# Designing a minibinder for a mycobacterial alpha/beta hydrolase fold protein

The target is an alpha/beta hydrolase fold protein from Mycobacteriaceae.

Target sequence: MTVLVAPLAAPGAGAWHFDDFVLDVDRYELRRAGRSISVEPQVFDVMAHLVSQHHRLVTKNELFDTIWGGRFVGEAALTSRIKLARRALGDDGESQNYIRTIRGRGYRFVRPVAAGSVGGQIAS

Starting binder: MDYYFDKYKDYFYDKLGKKFIYYYEKNNLDKFDDLFEEEFRKILGNPPFDFLLAFMDRFMRKYL

Modelled complex:
């Protein structure tokens, strides 16, 4: 029996919870205090990856590989998605309360996160 | 893209180059993104967003 949500690789959580947000991977939907927040698919994907990896730095190259399948899209595409992800969370580039930029390297999600597992995987 | 970037690059470098450096050093490229988009719209209107992003990426490559 593997450990629940503990330090090992997290199961395929159906949702992530932080502050009053729910990032619902199964429904592909961000909610705050129960209200849906509209985000573009690539913005959602960036946010979901950062949140799922909240324990570490996520490099720019990792985001290019994960979100764009390694396709060349340039720095501005990533910068723009990060800006929009911050705005969806009520954050901004000055405060960086949710997504911190590690200049020259990548990004880190910095709020405590809990998984809300659903389906036949480890409960959080 | 090459045509439009070559035509306007010096204007953008002159107008926004120091601002890029400033906001890069402040670790706030979100703000620079807003300023670039604002200036871009004044000059090139409202093209597809991917065109704006490709143009900005070409600009940023000078500094990164």
């Amino acid at each position: 029996m593997t450990v629940l949500v503990a330090p090992l690789a997290a199961p395929g959580a159906g949702a992530w919870h932080f502050d009053d947000f729910v990032l619902d991977v199964d429904r592909y939907e961000l909610r705050r205090a129960g209200r849906s927040i509209s985000v573009e698919p690539q913005v959602f994907d960036v946010m979901a990856h950062l949140v799922s990896q909240h324990h570490r730095l996520v490099t720019k190259n990792e985001l290019f590989d994960t979100i764009w399948g390694g396709r060349f899209v340039g720095e501005a595409a990533l910068t723009s998605r990060i800006k929009l992800a911050r705005r969806a969370l009520g954050d901004d580039g000055e405060s960086q309360n949710y997504i911190r930029t590690i200049r020259g390297r990548g990004y880190r999600f910095v709020r405590p996160v809990a998984a809300g597992s659903v389906g036949g995987q480890i409960a959080s | 893209m090459d045509y439009y970037f070559d035509k306007y690059k010096d204007y953008f470098y002159d107008k926004l180059g120091k601002k890029f450096i400033y906001y890069y050093e402040k670790n706030n490229l979100d703000k620079f993104d807003d300023l670039f988009e604002e200036e871009f719209r004044k000059i090139l209107g409202n093209p597809p967003f991917d065109f704006l992003l490709a143009f900005m990426d070409r600009f940023m490559r000078k500094y990164l």

All structures and substitution effects described here come from computed predictions, not from measurements.

## Helix 1 and the adjoining loop

Does E to A at position 25 make the binder less effective? Yes, it is predicted to be far less effective than the starting design, which remains the current lead. E25, in the binder's first helix, hydrogen bonds through its backbone to the target's R103. Alanine could make that bond too, yet the variant has no reliable bound structure. This suggests that the acidic side chain matters beside the positive arginine.

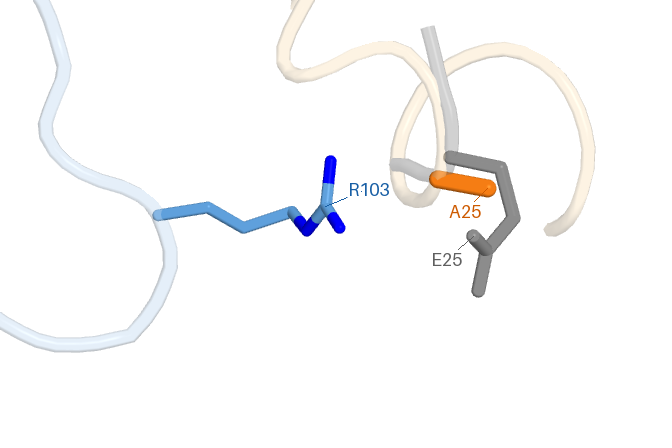
E to A at binder position 25 near target R103, laid onto the earlier design's pose, with the old side chain gray, the new one orange and target residues blue. Dashes in these pictures mark polar contacts in a single prediction; the discussion ignores those that don't recur across predictions.

Is N to G at position 27 likely to strengthen binding? No, it probably weakens it greatly. In the binder's loop, N27 makes a backbone hydrogen bond to the target's Q96, bonds to the backbone of T101 and rests against that residue. Glycine reaches both through its backbone but gives up the packing. That loss, or a floppier loop, may explain the drop.

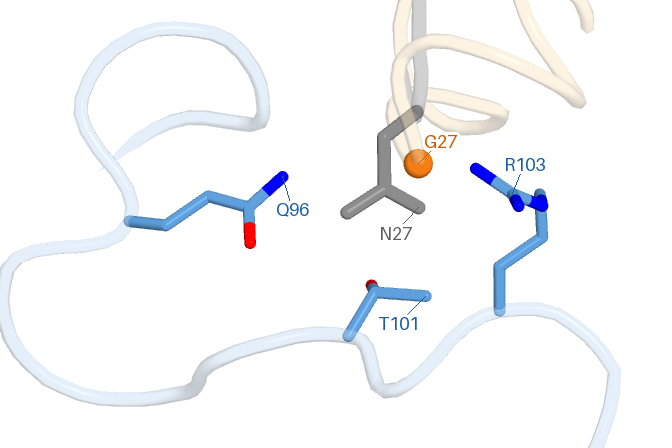
N to G at binder position 27, with target Q96, T101 and R103.

Would Y to N at position 24, together with D to I at position 57, make binding worse or better? Much worse, the prediction says. The binder's Y24 lies against the target's R103, while D57, in helix 3, touches G74 and hydrogen bonds to the backbone of E75. Asparagine lacks the broad ring and isoleucine cannot make that bond. No dependable complex emerges, and either loss could be responsible.

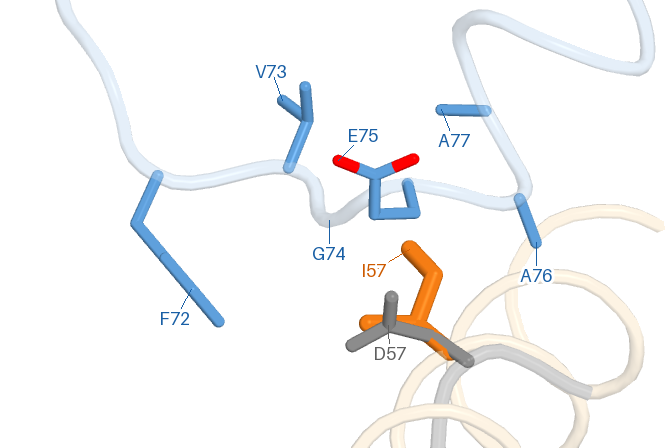
D to I at binder position 57, laid onto the earlier design's pose, with target residues F72 through A77.

Is Y to K at position 24, with F to Y at position 49, an upgrade over the current lead? No, it is a large predicted downgrade, with no convincing placement on the target. Lysine replaces the ring beside the target's R103 with a like charge, which could repel it. The binder's F49, in helix 3, only grazes the target's S80 and R81. Position 24 is the more obvious suspect, but this step cannot separate the two.

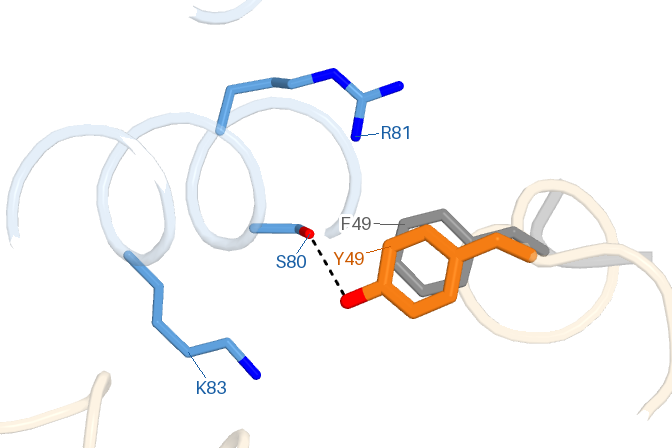
F to Y at binder position 49, with target S80, R81 and K83.

After K to L at position 19 and N to G at position 27, does the binder attach better than before? No, it is expected to attach far less well. Binder position 19, in helix 1, has no lasting contact with the target in either form. G27 keeps the backbone bond to the target's Q96 but loses hold of T101. Glycine already fares badly alone, and leucine does not rescue it.

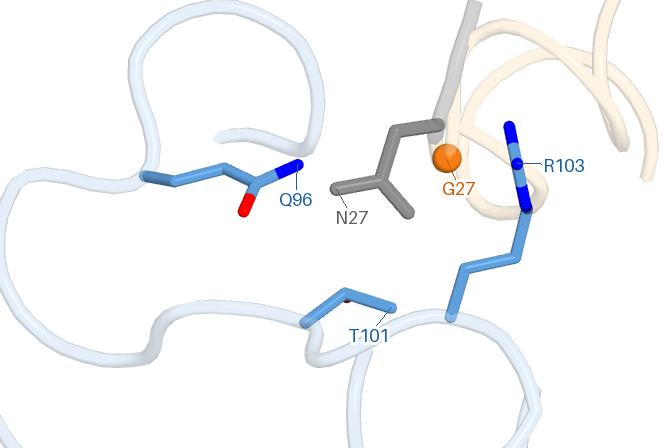
N to G at binder position 27 in this double variant, with target Q96, T101 and R103.

## Helix 2 and the target's basic patch

Do D to K at position 30 and D to I at position 34 make the binder less effective? Yes, far less effective in the model, which finds no trustworthy complex. The binder's D30 nestles against the target's K83, R86 and G93, forming a salt bridge with R86 and a hydrogen bond to the G93 backbone. D34 pairs with K83 and R87. Removing both acids and adding a positive charge probably leaves helix 2 poorly matched to this basic surface.

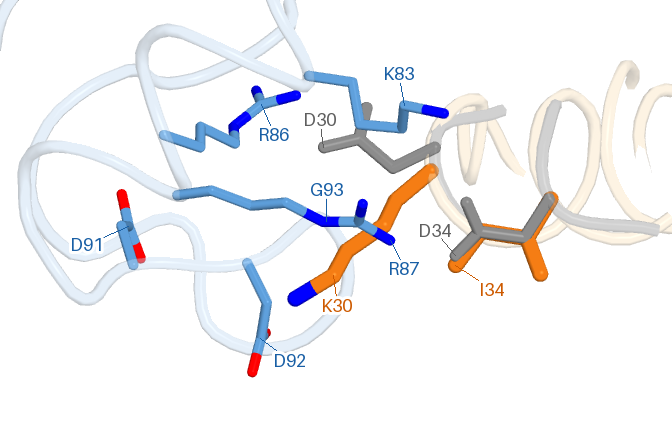
D to K at binder position 30 and D to I at position 34, laid onto the earlier design's pose, with target residues including K83, R86, R87 and G93.

Is N to G at position 27, combined with D to F at position 33, likely to strengthen binding? Yes, it is predicted to, and both substitutions pass into the current lead. The binder's D33 touches only the target's K83, with which it forms a salt bridge. F33 instead spreads across T79, S80 and K83, while G27 makes backbone bonds to Q96 and T101. The binder's E37 also loses its salt bridge to K83.

Since glycine alone is strongly unfavorable, phenylalanine makes the difference between those two variants. Its ring plausibly buries enough of the target helix, including the hydrocarbon stem of K83, to outweigh the lost charge pairs. Whether F33 would do as well beside the original N27 is untested.

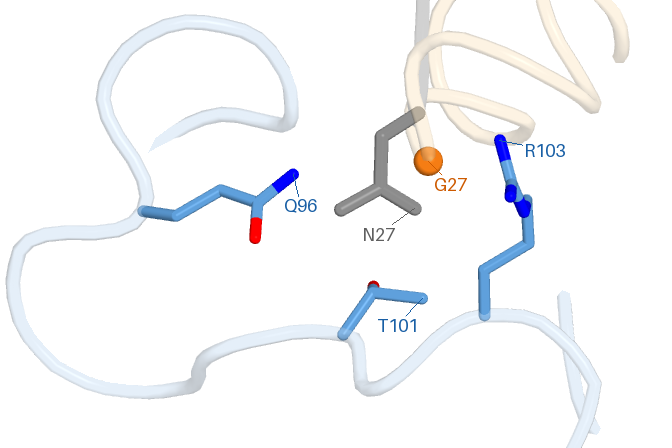
N to G at binder position 27 in the variant carrying F33, with target Q96, T101 and R103.

Would E to P at position 37 make this binder worse or better? Far worse, according to the prediction, and no clear binding arrangement remains. E37 no longer touches the target consistently, so lost contacts do not explain it. Proline cannot donate a backbone hydrogen bond and may distort helix 2, which carries the binder's D30, F33 and D34.

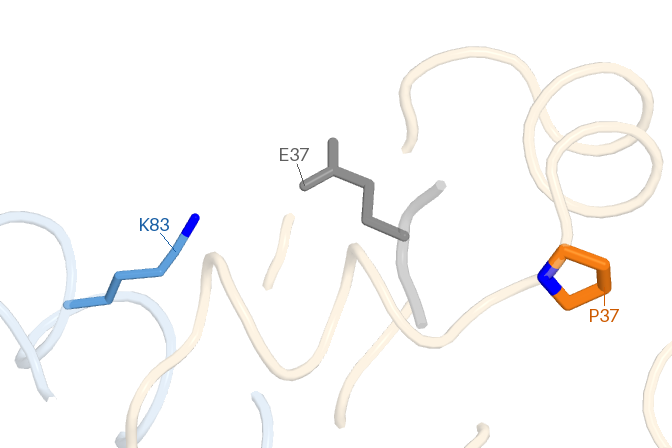
E to P at binder position 37, laid onto the earlier design's pose, with target K83.

## Around the target's R103, R87 and G74

Is E to L at position 25, with G to D at position 27, an upgrade over the current lead? No, it is a steep computed downgrade, and the binder's placement becomes uncertain. Leucine removes the negative charge near the target's R103. Aspartate adds a side chain where the binder's backbone meets Q96 and T101, perhaps crowding the loop. The first change echoes the alanine result, though either could contribute.

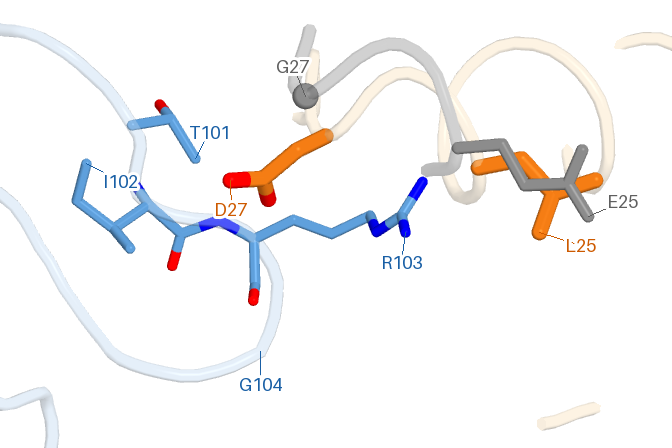
G to D at binder position 27 and E to L at position 25, laid onto the earlier design's pose, with target T101, I102, R103 and G104.

After E to K at position 25, does the binder attach better? No, its predicted attachment is much poorer, without a credible bound structure. Lysine retains a long, polar side chain and the backbone that bonds to the target's R103, but reverses the charge. Length and polarity apparently cannot stand in for the acid.

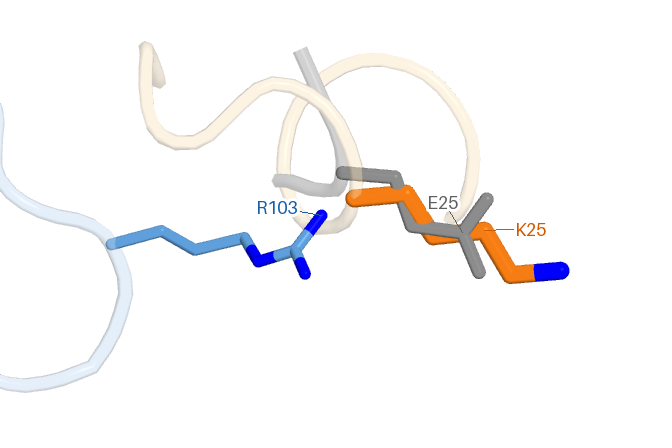
E to K at binder position 25, laid onto the earlier design's pose, with target R103.

Do Y to Q at position 24 and D to W at position 34 make the binder less effective? Yes, it is expected to be much less effective, and the model cannot place it with confidence. Glutamine removes the ring that leans on the target's R103. Tryptophan puts a bulky, uncharged group where the binder's D34 pairs with K83 and R87. Both changes sacrifice plausible anchors, so neither can be singled out.

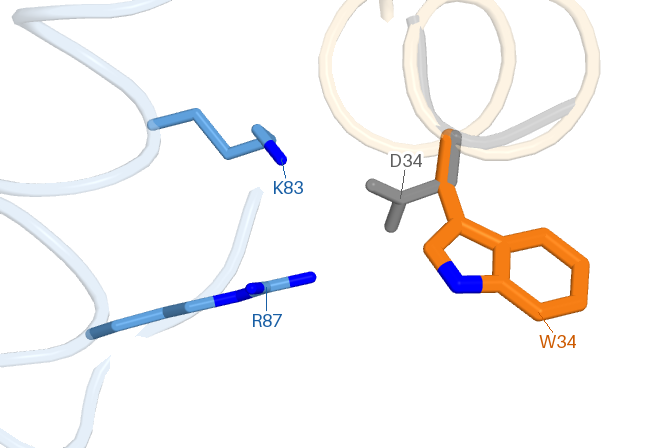
D to W at binder position 34, laid onto the earlier design's pose, with target K83 and R87.

Is E to R at position 25 likely to strengthen binding? No, it probably weakens it sharply, again leaving no well-defined complex. The new arginine would sit near the target's R103, in place of the glutamate whose backbone bonds to it. Repulsion may contribute, but neutral alanine also fares badly, so the missing negative charge is the explanation that fits every replacement.

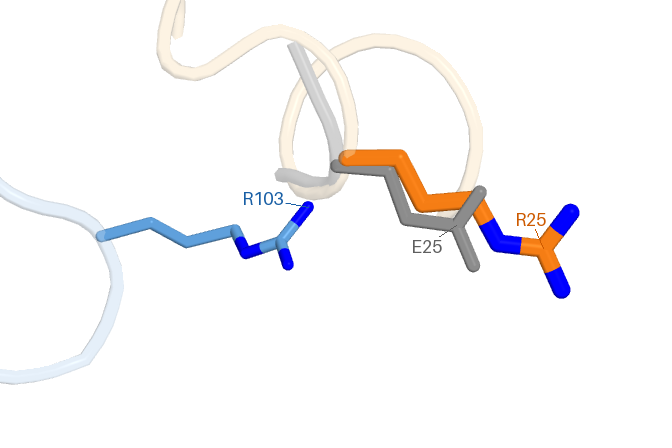
E to R at binder position 25, laid onto the earlier design's pose, with target R103.

Would L to I at position 29, with D to G at position 57, make binding worse or better? Far worse in the prediction, which offers no secure pose. The binder's L29, in helix 2, just brushes the target's E75 and T79. D57 meets G74 and the backbone of E75 at the start of a target helix, where exposed backbone NH groups suit an aspartate. Glycine removes that side chain and may loosen helix 3, although the branched isoleucine could also disturb packing.

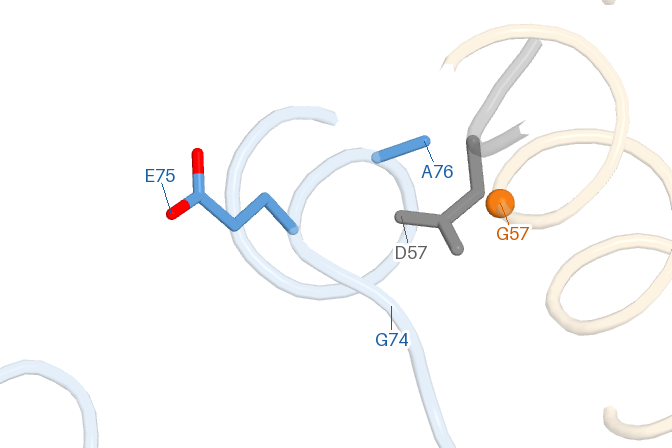
D to G at binder position 57, with target G74, E75 and A76.

## Helices 1 and 3

Is D to N at position 6 an upgrade over the current lead? Yes, it is a predicted upgrade, and this variant takes over. Neither residue at this helix 1 position makes steady contact with the target, but the binder's E25 gains a salt bridge to the target's R103. Removing a charge might subtly adjust the helix, though the contacts do not show how the effect travels.

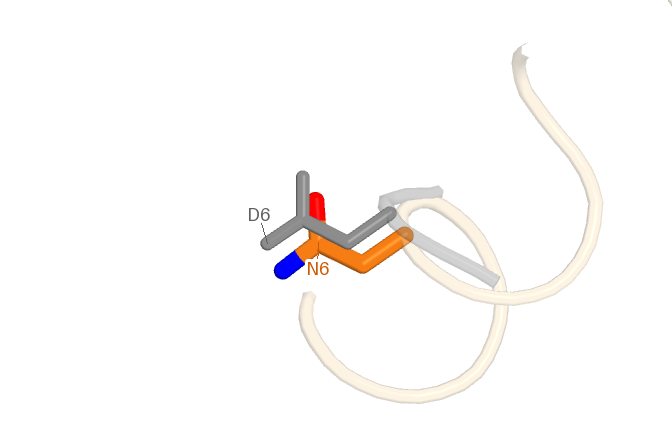
D to N at binder position 6, with no target residue close enough to be drawn.

After P to A at position 47 and F to E at position 49, does the binder attach better? No, it is modelled as attaching about as before, and the current lead stays. Loop position 47 has no regular target contact either way. Binder position 49 trades packing against the target's S80 for a salt bridge with R81. Meanwhile, the binder's N28 loses a hydrogen bond to the target's E94, and its L64 comes away from E75. The gains and losses may cancel.

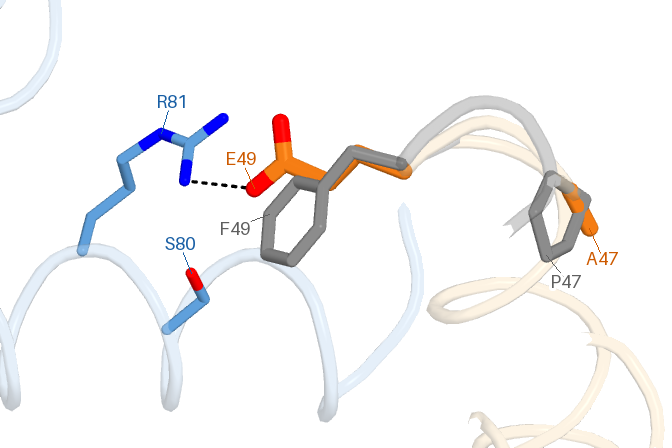
F to E at binder position 49 and P to A at position 47, with target S80 and R81.

Do F to V at position 49 and L to I at position 53 make the binder less effective? Yes, less effective by prediction. The shorter V49 loses contact with the target's S80, while I53 keeps leucine's contacts with A76 and A77 and adds S80. Elsewhere, the binder's Y24 leaves R103 and G27 loses its bond to T101. Two side chains that branch close to the backbone may reseat helix 3 and tilt the binder, but their separate effects are unknown.

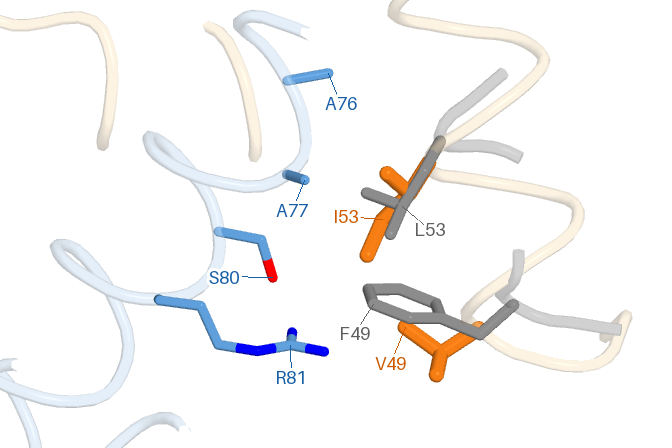
L to I at binder position 53 and F to V at position 49, with target A76, A77, S80 and R81.

Is F to E at position 49, with R to L at position 58, likely to strengthen binding? No, it is probably neutral, so neither substitution is kept. The binder's E49 again exchanges packing on the target's S80 for a salt bridge with R81. Position 58, also in helix 3, has no persistent target contact as either residue. Two similar outcomes with different partners suggest that glutamate roughly matches phenylalanine here.

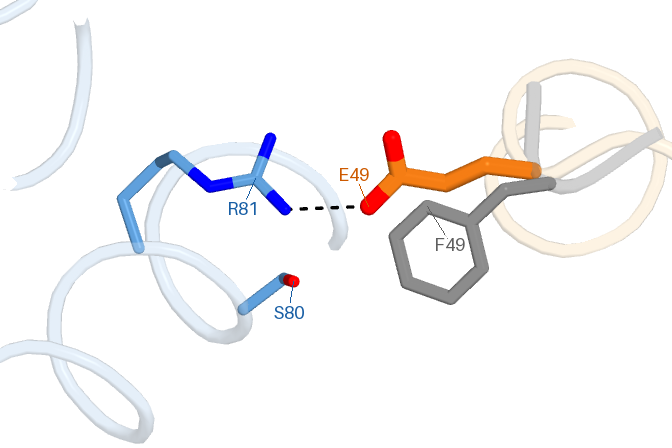
F to E at binder position 49 in the variant carrying L58, with target S80 and R81.

## What this target wants from a binder

The best design carries D to N at position 6, N to G at position 27 and D to F at position 33. It is predicted to bind far better than the starting design, with a confidently modelled interface.

Final binder: MDYYFNKYKDYFYDKLGKKFIYYYEKGNLDKFFDLFEEEFRKILGNPPFDFLLAFMDRFMRKYL

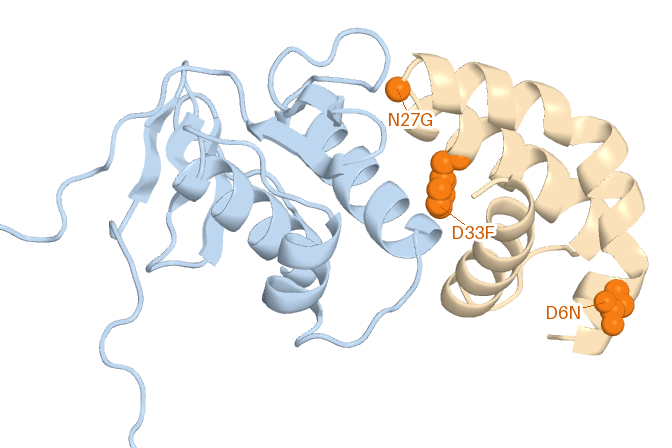
The final complex, with the target pale blue, the binder pale orange and the side chains that differ from the start shown as orange spheres.

The predictions favor acids facing the target's basic residues: binder E25 at R103, D30 at R86 and D34 at K83. The evidence is strongest for E25, since the other two change only in paired substitutions. They also favor keeping Y24 against R103 and D57 at the E75 backbone, with the same caveat. The binder's loop should present its backbone to Q96 and T101, though glycine at position 27 is favorable only in designs that also carry F33.

Nonpolar packing supplies much of the rest. The predictions favor an aromatic ring at binder position 33, across the target's T79, S80 and K83. The binder's L53, M56, M60 and L64 cover the target from E75 to A77, and position 49 appears to accept either a ring against S80 or an acid beside R81. Away from the interface, asparagine is preferred to aspartate at position 6.

The predictions argue against neutral or positive replacements for E25, stripping helix 2 of both D30 and D34, proline at position 37, and valine at 49 combined with isoleucine at 53.